Biochemist: A binder for this site on the Xanthobacter DUF3168 domain-containing protein has to grip a helix rich in alanine and leucine, with charged side chains close by. How does it cover the greasy parts while accommodating the charges? We start with a 90-residue minibinder.

Target: MSARPEATIVDLLSAKLAALVFSPAIPIAWPHVPFTPPASPRLWLEAWPMFNTTGNLFLGNGDPSLHLGIMQVTVVSPLGEGATPALGIAEQVAAHFAKGTRLQSEDVDLRIYEKPSISTPFKDEGDLRTAVSIRWRVVI

Starting binder: SEKELEEMVDSGLASLPTMVKYILKKFIDKEGEPGPLSFKIAKRILSLFTDEELLFNFFKNQAAVNGYDLSDEEIKEFIEELKEFVKKNQ

Backbone model:
Amino acid sequence: MSARPEATIVDLLSAKLAALVFSPAIPIAWPHVPFTPPASPRLWLEAWPMFNTTGNLFLGNGDPSLHLGIMQVTVVSPLGEGATPALGIAEQVAAHFAKGTRLQSEDVDLRIYEKPSISTPFKDEGDLRTAVSIRWRVVI
Amino acid sequence: SEKELEEMVDSGLASLPTMVKYILKKFIDKEGEPGPLSFKIAKRILSLFTDEELLFNFFKNQAAVNGYDLSDEEIKEFIEELKEFVKKNQ
Repeated sequence: MSARPEATIVDLLSAKLAALVFSPAIPIAWPHVPFTPPASPRLWLEAWPMFNTTGNLFLGNGDPSLHLGIMQVTVVSPLGEGATPALGIAEQVAAHFAKGTRLQSEDVDLRIYEKPSISTPFKDEGDLRTAVSIRWRVVI
Repeated sequence: SEKELEEMVDSGLASLPTMVKYILKKFIDKEGEPGPLSFKIAKRILSLFTDEELLFNFFKNQAAVNGYDLSDEEIKEFIEELKEFVKKNQ
């Protein structure tokens, strides 16, 4: 069993997201890391890994545990350009984490078990926000 | 400081952006000799990838974000140097 499964999960998801190529590059705001929003263009991603309930697959001691969670990636984009550019970016994020994606490090074997979902874009505090919800699971 | 970073790496509290910035300074900027901390960080980052294309894209993006202007060949050379360093220090 990994001594640091939650940190490894975050690192795997973060490394995968940071390997997504955009031209020009789109900055990523990581949780609890200082970030200055860009001004031109006013466009960035926000990554929020979230942990859910840990469950046991079997009753025996030493049997695998199921860790479930979500990484929400929010596309933050300019108002006034319509929803299509933001949805295009969100679709690329979703495709990068397509159902069946497998990420591995140490004892962690992470799977994306559902097609990521994309929210309807909405206005918040002067920006357009479009959320991509990426459901992952890890059996340890 | 390097000591603080090492403590964070050992405890699993070092963020991926911080570890990447350190490794770029050591291997691109040649900021001192790579040592035990460099090995821990390099091994950790490389362990996150089983796909060479993703590893290349990751470092290409990270170099750009950190203000390095590196060609694709320079990125490939950096990755090979990093892998060789990890192999030699196992």

Structural biologist: Every structure and binding outcome here is computed rather than measured. In the starting model, binder Leu48, Phe49 and Phe58 gather around target Ala15. Each variant is compared with the parent sequence, the best design so far.

Biochemist: Do glutamate in place of Leu13 and isoleucine in place of Leu54 strengthen the binder's hold?

Structural biologist: No, predicted binding gets much weaker. Binder position 13 makes no stable contact either way. Leu54 rests on target Ala19, whereas isoleucine only grazes it, Lys16 and His96. Binder Ser47 loses its hydrogen bonds to target Ser105, although binder Ser11 gains one to target Arg4. Either change could be responsible.

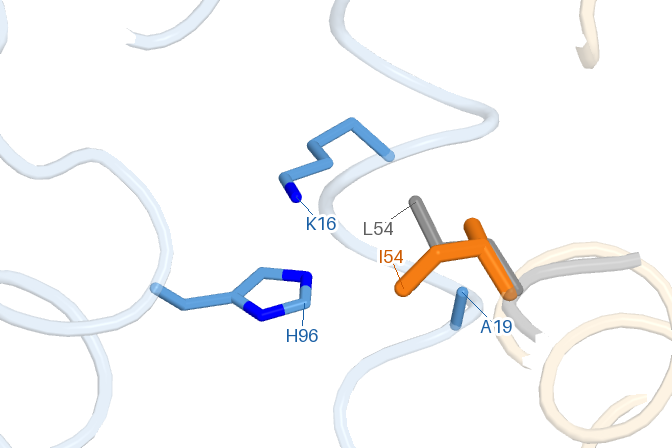
Isoleucine in place of Leu54 near target Lys16, Ala19 and His96, with the old side chain gray, the new one orange and target residues blue. The close-ups each come from a single predicted structure, whose polar contacts are dashed; the description keeps to bonds found in a majority of the models.

Biochemist: Does aspartate in place of Leu48 hurt binding?

Structural biologist: Yes, the prediction is that it hurts badly. Leucine, on the binder's third helix, nestles against target Asp11, Leu12 and Ala15; aspartate yields no reliable complex. It presumably removes hydrophobic cover and brings negative charge beside Asp11.

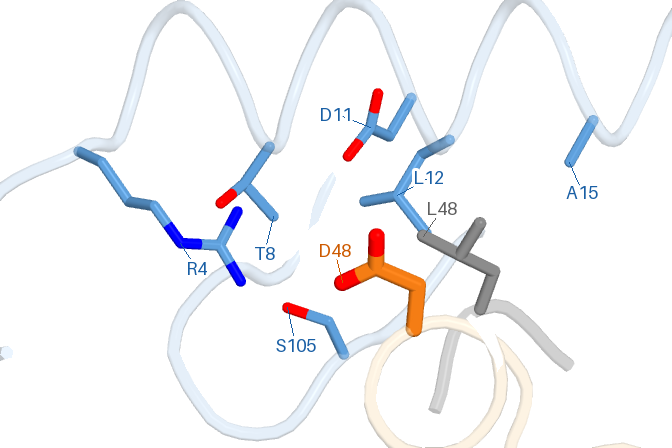
Aspartate in place of Leu48, with target Asp11, Leu12 and Ala15.

Biochemist: How does glutamine in place of Leu48 alter recognition?

Structural biologist: Predicted recognition worsens sharply, again without a dependable pose. Glutamine is neutral, so charge cannot be the whole explanation. This patch seems to need a nonpolar partner.

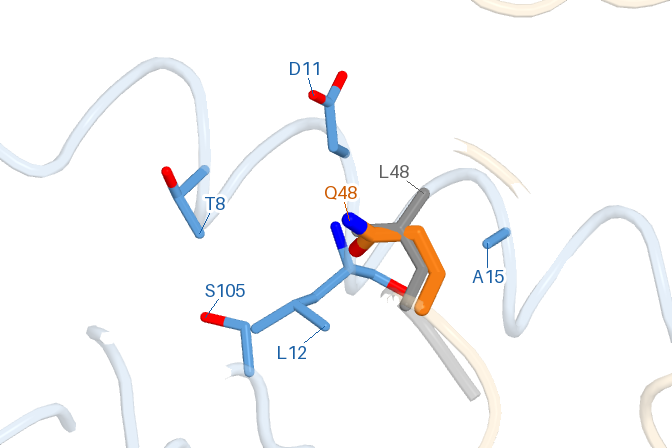
Glutamine in place of Leu48, with target Asp11, Leu12 and Ala15.

Biochemist: What would you expect from lysine in place of Leu13 with serine in place of Ala14?

Structural biologist: Probably stronger binding, and this becomes the parent sequence. Both sit in a binder loop that previously makes no lasting contact. Serine still makes none, while lysine approaches target Arg4, a like charge, and binder Arg44 is no longer near that arginine. These contacts don't clearly explain the gain.

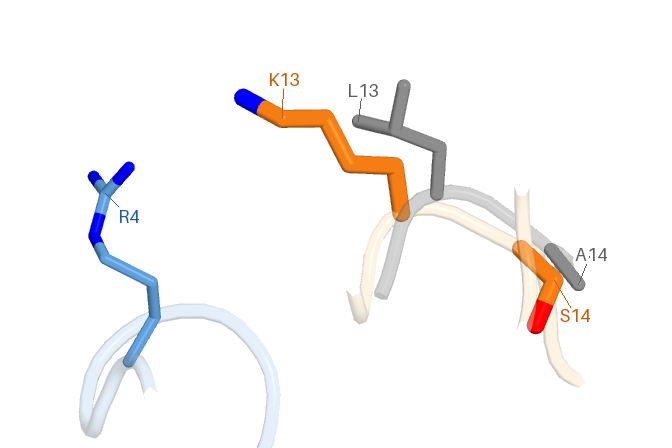
Lysine in place of Leu13 and serine in place of Ala14, with target Arg4.

Biochemist: Where does the variant with glutamate in place of Leu48 land relative to the parent sequence?

Structural biologist: Far below it in predicted binding, with no convincing placement. Glutamate reaches farther than aspartate, but still offers a carboxylate where leucine covers target Leu12 and Ala15.

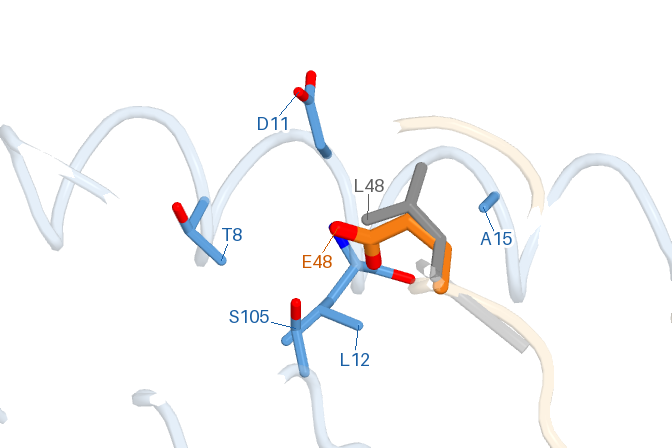
Glutamate in place of Leu48, laid onto the earlier design's pose near target Asp11, Leu12 and Ala15.

Biochemist: Do leucine in place of Pro17 and isoleucine in place of Asn57 strengthen the hold?

Structural biologist: No, computed binding is far weaker. In the parent sequence, Pro17 touches target Trp30, and Asn57 lies against target Ala19 and Val21. The variant has no trustworthy pose, so I can't separate the two effects.

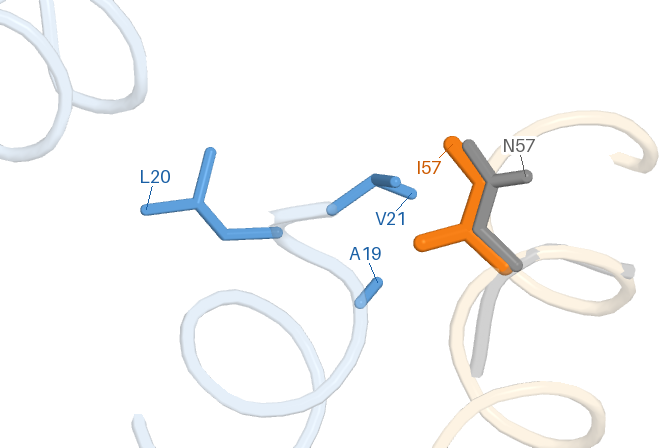
Isoleucine in place of Asn57, laid onto the earlier design's pose near target Ala19, Leu20 and Val21.

Biochemist: Does aspartate in place of Leu54 hurt binding?

Structural biologist: No, it is predicted to help, and it joins the parent sequence. This position on the binder's fourth helix keeps its contact with target Ala19 and adds a salt bridge to target Lys16. That pairing, impossible for leucine or isoleucine, likely explains the gain.

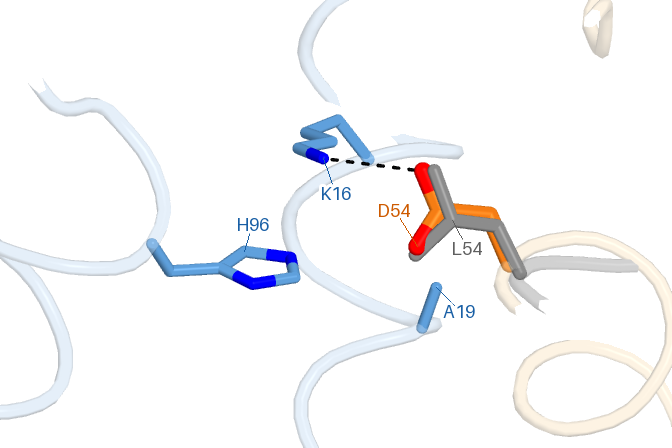
Aspartate in place of Leu54, with target Lys16, Ala19 and His96.

Biochemist: How does asparagine in place of Thr50 alter recognition?

Structural biologist: Predicted recognition is essentially unchanged, so threonine stays. From its binder loop it only brushes target Gln104, while asparagine leans on that residue and hydrogen-bonds to its backbone. The new bond may simply replace one with water.

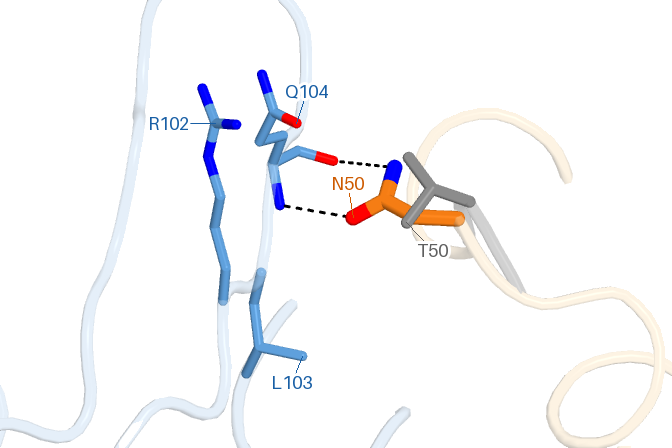
Asparagine in place of Thr50, with target Arg102, Leu103 and Gln104.

Biochemist: What should methionine in place of Asn57 and tryptophan in place of Asn61 do to binding?

Structural biologist: Probably weaken it greatly. Binder Asn57 meets target Ala19 and Val21, and binder Asn61 hydrogen-bonds to the target backbone at Ala18 and Leu20. With both replaced, no credible complex emerges. Added bulk or lost hydrogen bonds could be the cause.

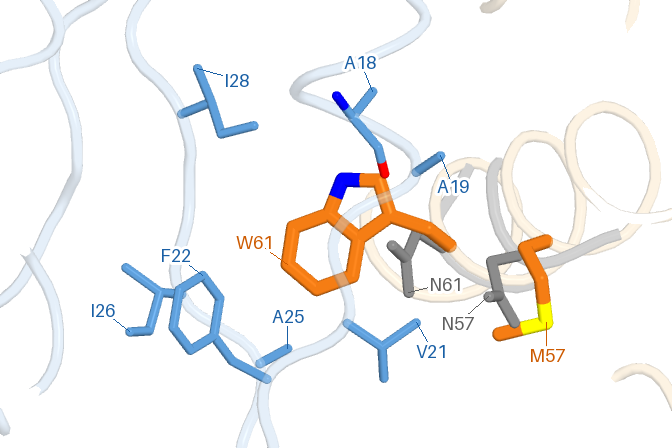
Methionine in place of Asn57 and tryptophan in place of Asn61, near target Ala18, Ala19 and Val21.

Biochemist: Where does leucine in place of Ser47 with tyrosine in place of Phe58 land?

Structural biologist: Below the parent sequence, by prediction. Tyrosine covers target Ala15, Ala18 and Ala19 as phenylalanine does. Leucine trades serine's hydrogen bonds with target Ser105 for contact with target Glu106, and binder Leu16 slips off target Ser14. I suspect the lost bonds, but the changes come together.

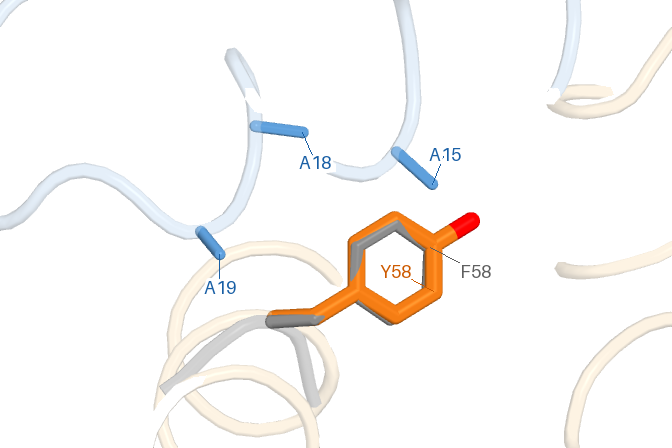
Tyrosine in place of Phe58, with target Ala15, Ala18 and Ala19.

Biochemist: Do proline in place of Leu16 and tryptophan in place of Phe49 strengthen the hold?

Structural biologist: No, modelled binding drops steeply and the pose becomes uncertain. Both original binder residues touch target Ala15, and Leu16 also meets target Ser14. Proline may distort the binder's second helix, or tryptophan may crowd the site.

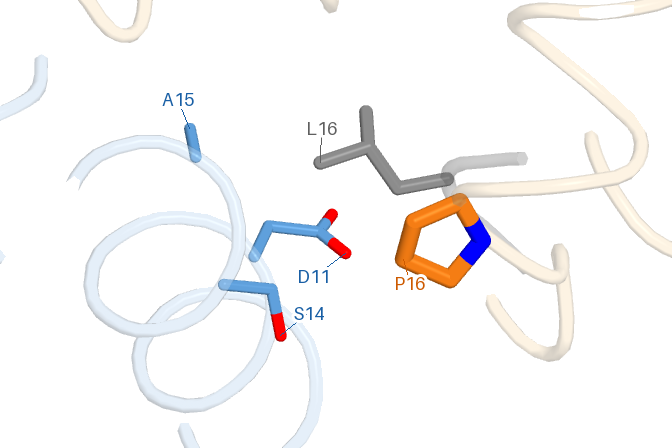
Proline in place of Leu16, with target Asp11, Ser14 and Ala15.

Biochemist: Do glutamate in place of Ser14 and glutamine in place of Arg44 hurt binding?

Structural biologist: Yes, they are predicted to hurt. Binder position 14 stays out of regular contact. Arginine forms a salt bridge with target Asp11, which glutamine scarcely reaches. Losing that pair is a plausible cause, though the glutamate could contribute.

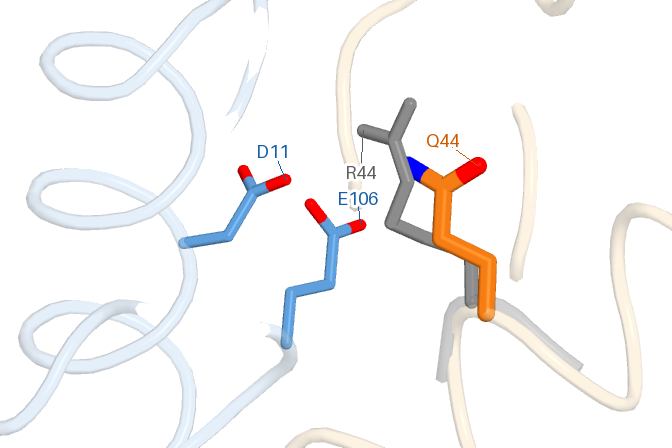
Glutamine in place of Arg44, with target Asp11 and Glu106.

Biochemist: How does asparagine in place of Ser11 alter recognition?

Structural biologist: It is about the same in the prediction, so serine stays. This position on the binder's first helix goes from skimming target Arg4 to hydrogen-bonding with it through the binder's backbone, apparently for little benefit.

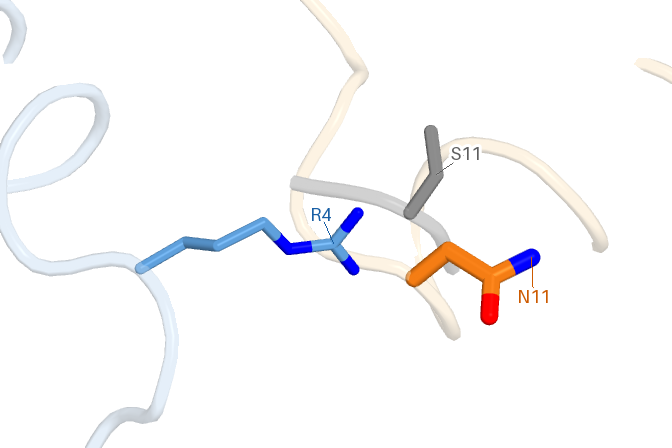
Asparagine in place of Ser11, with target Arg4.

Biochemist: What would you expect from lysine in place of Arg44 with tyrosine in place of Asn61?

Structural biologist: Probably much weaker binding. Lysine preserves the salt bridge to target Asp11. Tyrosine gives up asparagine's bonds to the target backbone at Ala18 and Leu20, instead touching Ala18, Ala25 and Ile28 and bonding to the Ile28 backbone. That points toward tyrosine without clearing lysine.

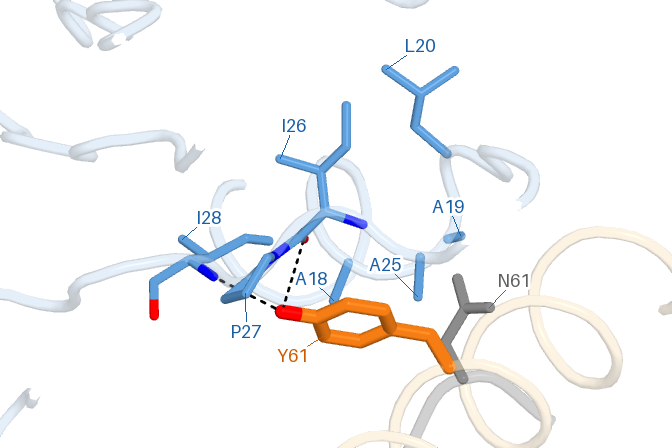
Tyrosine in place of Asn61, with target Ala18, Leu20, Ala25 and Ile28.

Biochemist: Where does tyrosine in place of Leu16 with isoleucine in place of Phe58 land?

Structural biologist: Far below the parent sequence in computed binding, with no settled pose. Binder Leu16 normally lies on target Ser14 and Ala15, and binder Phe58 spans three target alanines. Tyrosine may be too large, or isoleucine too small.

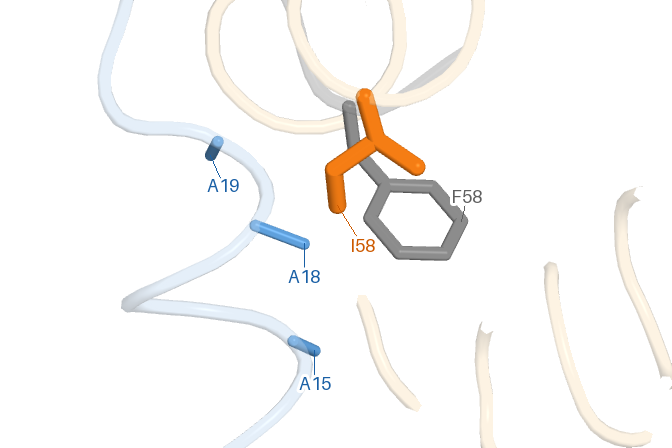
Isoleucine in place of Phe58, with target Ala15, Ala18 and Ala19.

Biochemist: Now that the binder carries Asp54, does glutamate in place of Leu48 strengthen its hold?

Structural biologist: No, predicted binding is again far weaker, without a reliable complex. The added salt bridge apparently cannot compensate for losing leucine against target Asp11, Leu12 and Ala15.

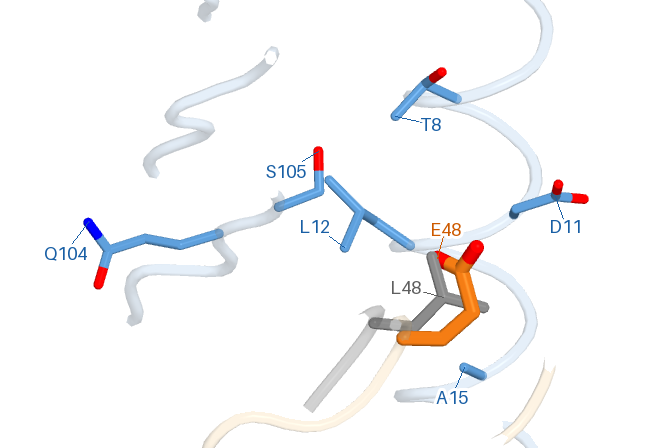
Glutamate in place of Leu48, near target Asp11, Leu12, Ala15 and Ser105.

Biochemist: Does phenylalanine in place of Pro17 hurt binding?

Structural biologist: No, it helps in the prediction and enters the parent sequence. From the binder's second helix, proline touches only target Trp30; phenylalanine reaches target Ser14 too. Its broad aromatic ring probably covers this surface better. The earlier leucine here came with another change, so it says little about hydrophobicity alone.

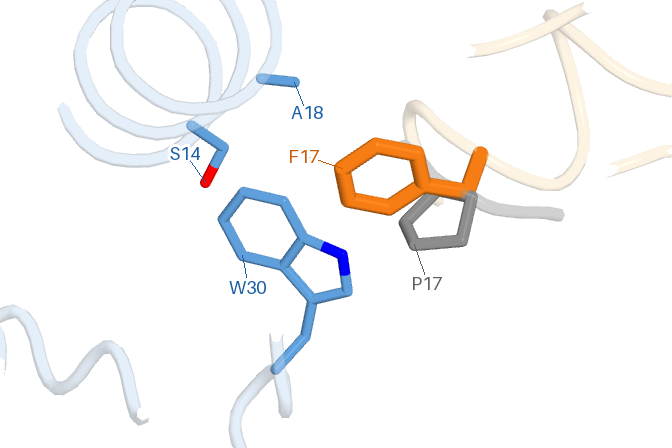
Phenylalanine in place of Pro17, with target Ser14, Ala18 and Trp30.

Biochemist: How does isoleucine in place of Leu48 alter recognition?

Structural biologist: Predicted recognition worsens, though less than with the polar replacements, so leucine stays. Isoleucine still meets target Asp11, Leu12 and Ala15, and binder Thr50 settles onto target Gln104, but binder Ser47 loses its bonds to target Ser105. Branching nearer the backbone may shift the local fit.

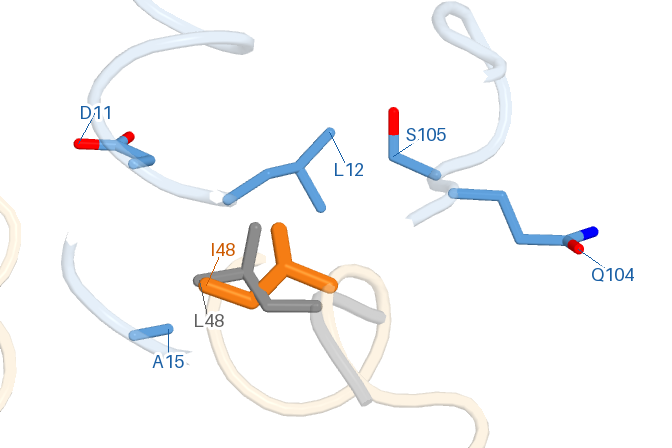
Isoleucine in place of Leu48, with target Asp11, Leu12, Ala15, Gln104 and Ser105.

Biochemist: Which design comes out best overall?

Structural biologist: The one carrying Lys13, Ser14, Phe17 and Asp54. Its modelled interface is confident, and its predicted binding is far better than the starting binder's.

Final binder: SEKELEEMVDSGKSSLFTMVKYILKKFIDKEGEPGPLSFKIAKRILSLFTDEEDLFNFFKNQAAVNGYDLSDEEIKEFIEELKEFVKKNQ

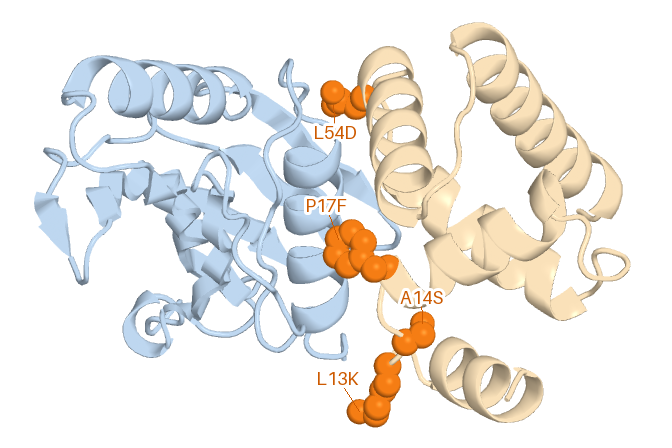
The final complex, with the target pale blue, the binder pale orange and side chains that differ from the start as orange spheres.

Biochemist: So what does this target want from a binder?

Structural biologist: The predictions favor a close-fitting nonpolar center around target Ala15, supplied by binder Leu48, Leu16, Phe49 and Phe58, with an aromatic ring at binder position 17 against target Trp30. Around that, they favor complementary charges: binder Asp54 for target Lys16, and binder Arg44 for target Asp11 and Glu106. Small polar side chains complete the rim, with binder Ser47 bonding to target Ser105, and binder Asn57 and Asn61 meeting the target from Ala18 to Val21.

The evidence is clearest at binder positions 17, 48 and 54, where single changes isolate the effect; the other preferences rest on paired changes. The predictions argue against polar or charged residues at 48, where even isoleucine falls short, and more tentatively against large rings at 61 or a neutral residue at 44. Extra hydrogen bonds from binder positions 11 and 50 bring no clear predicted gain.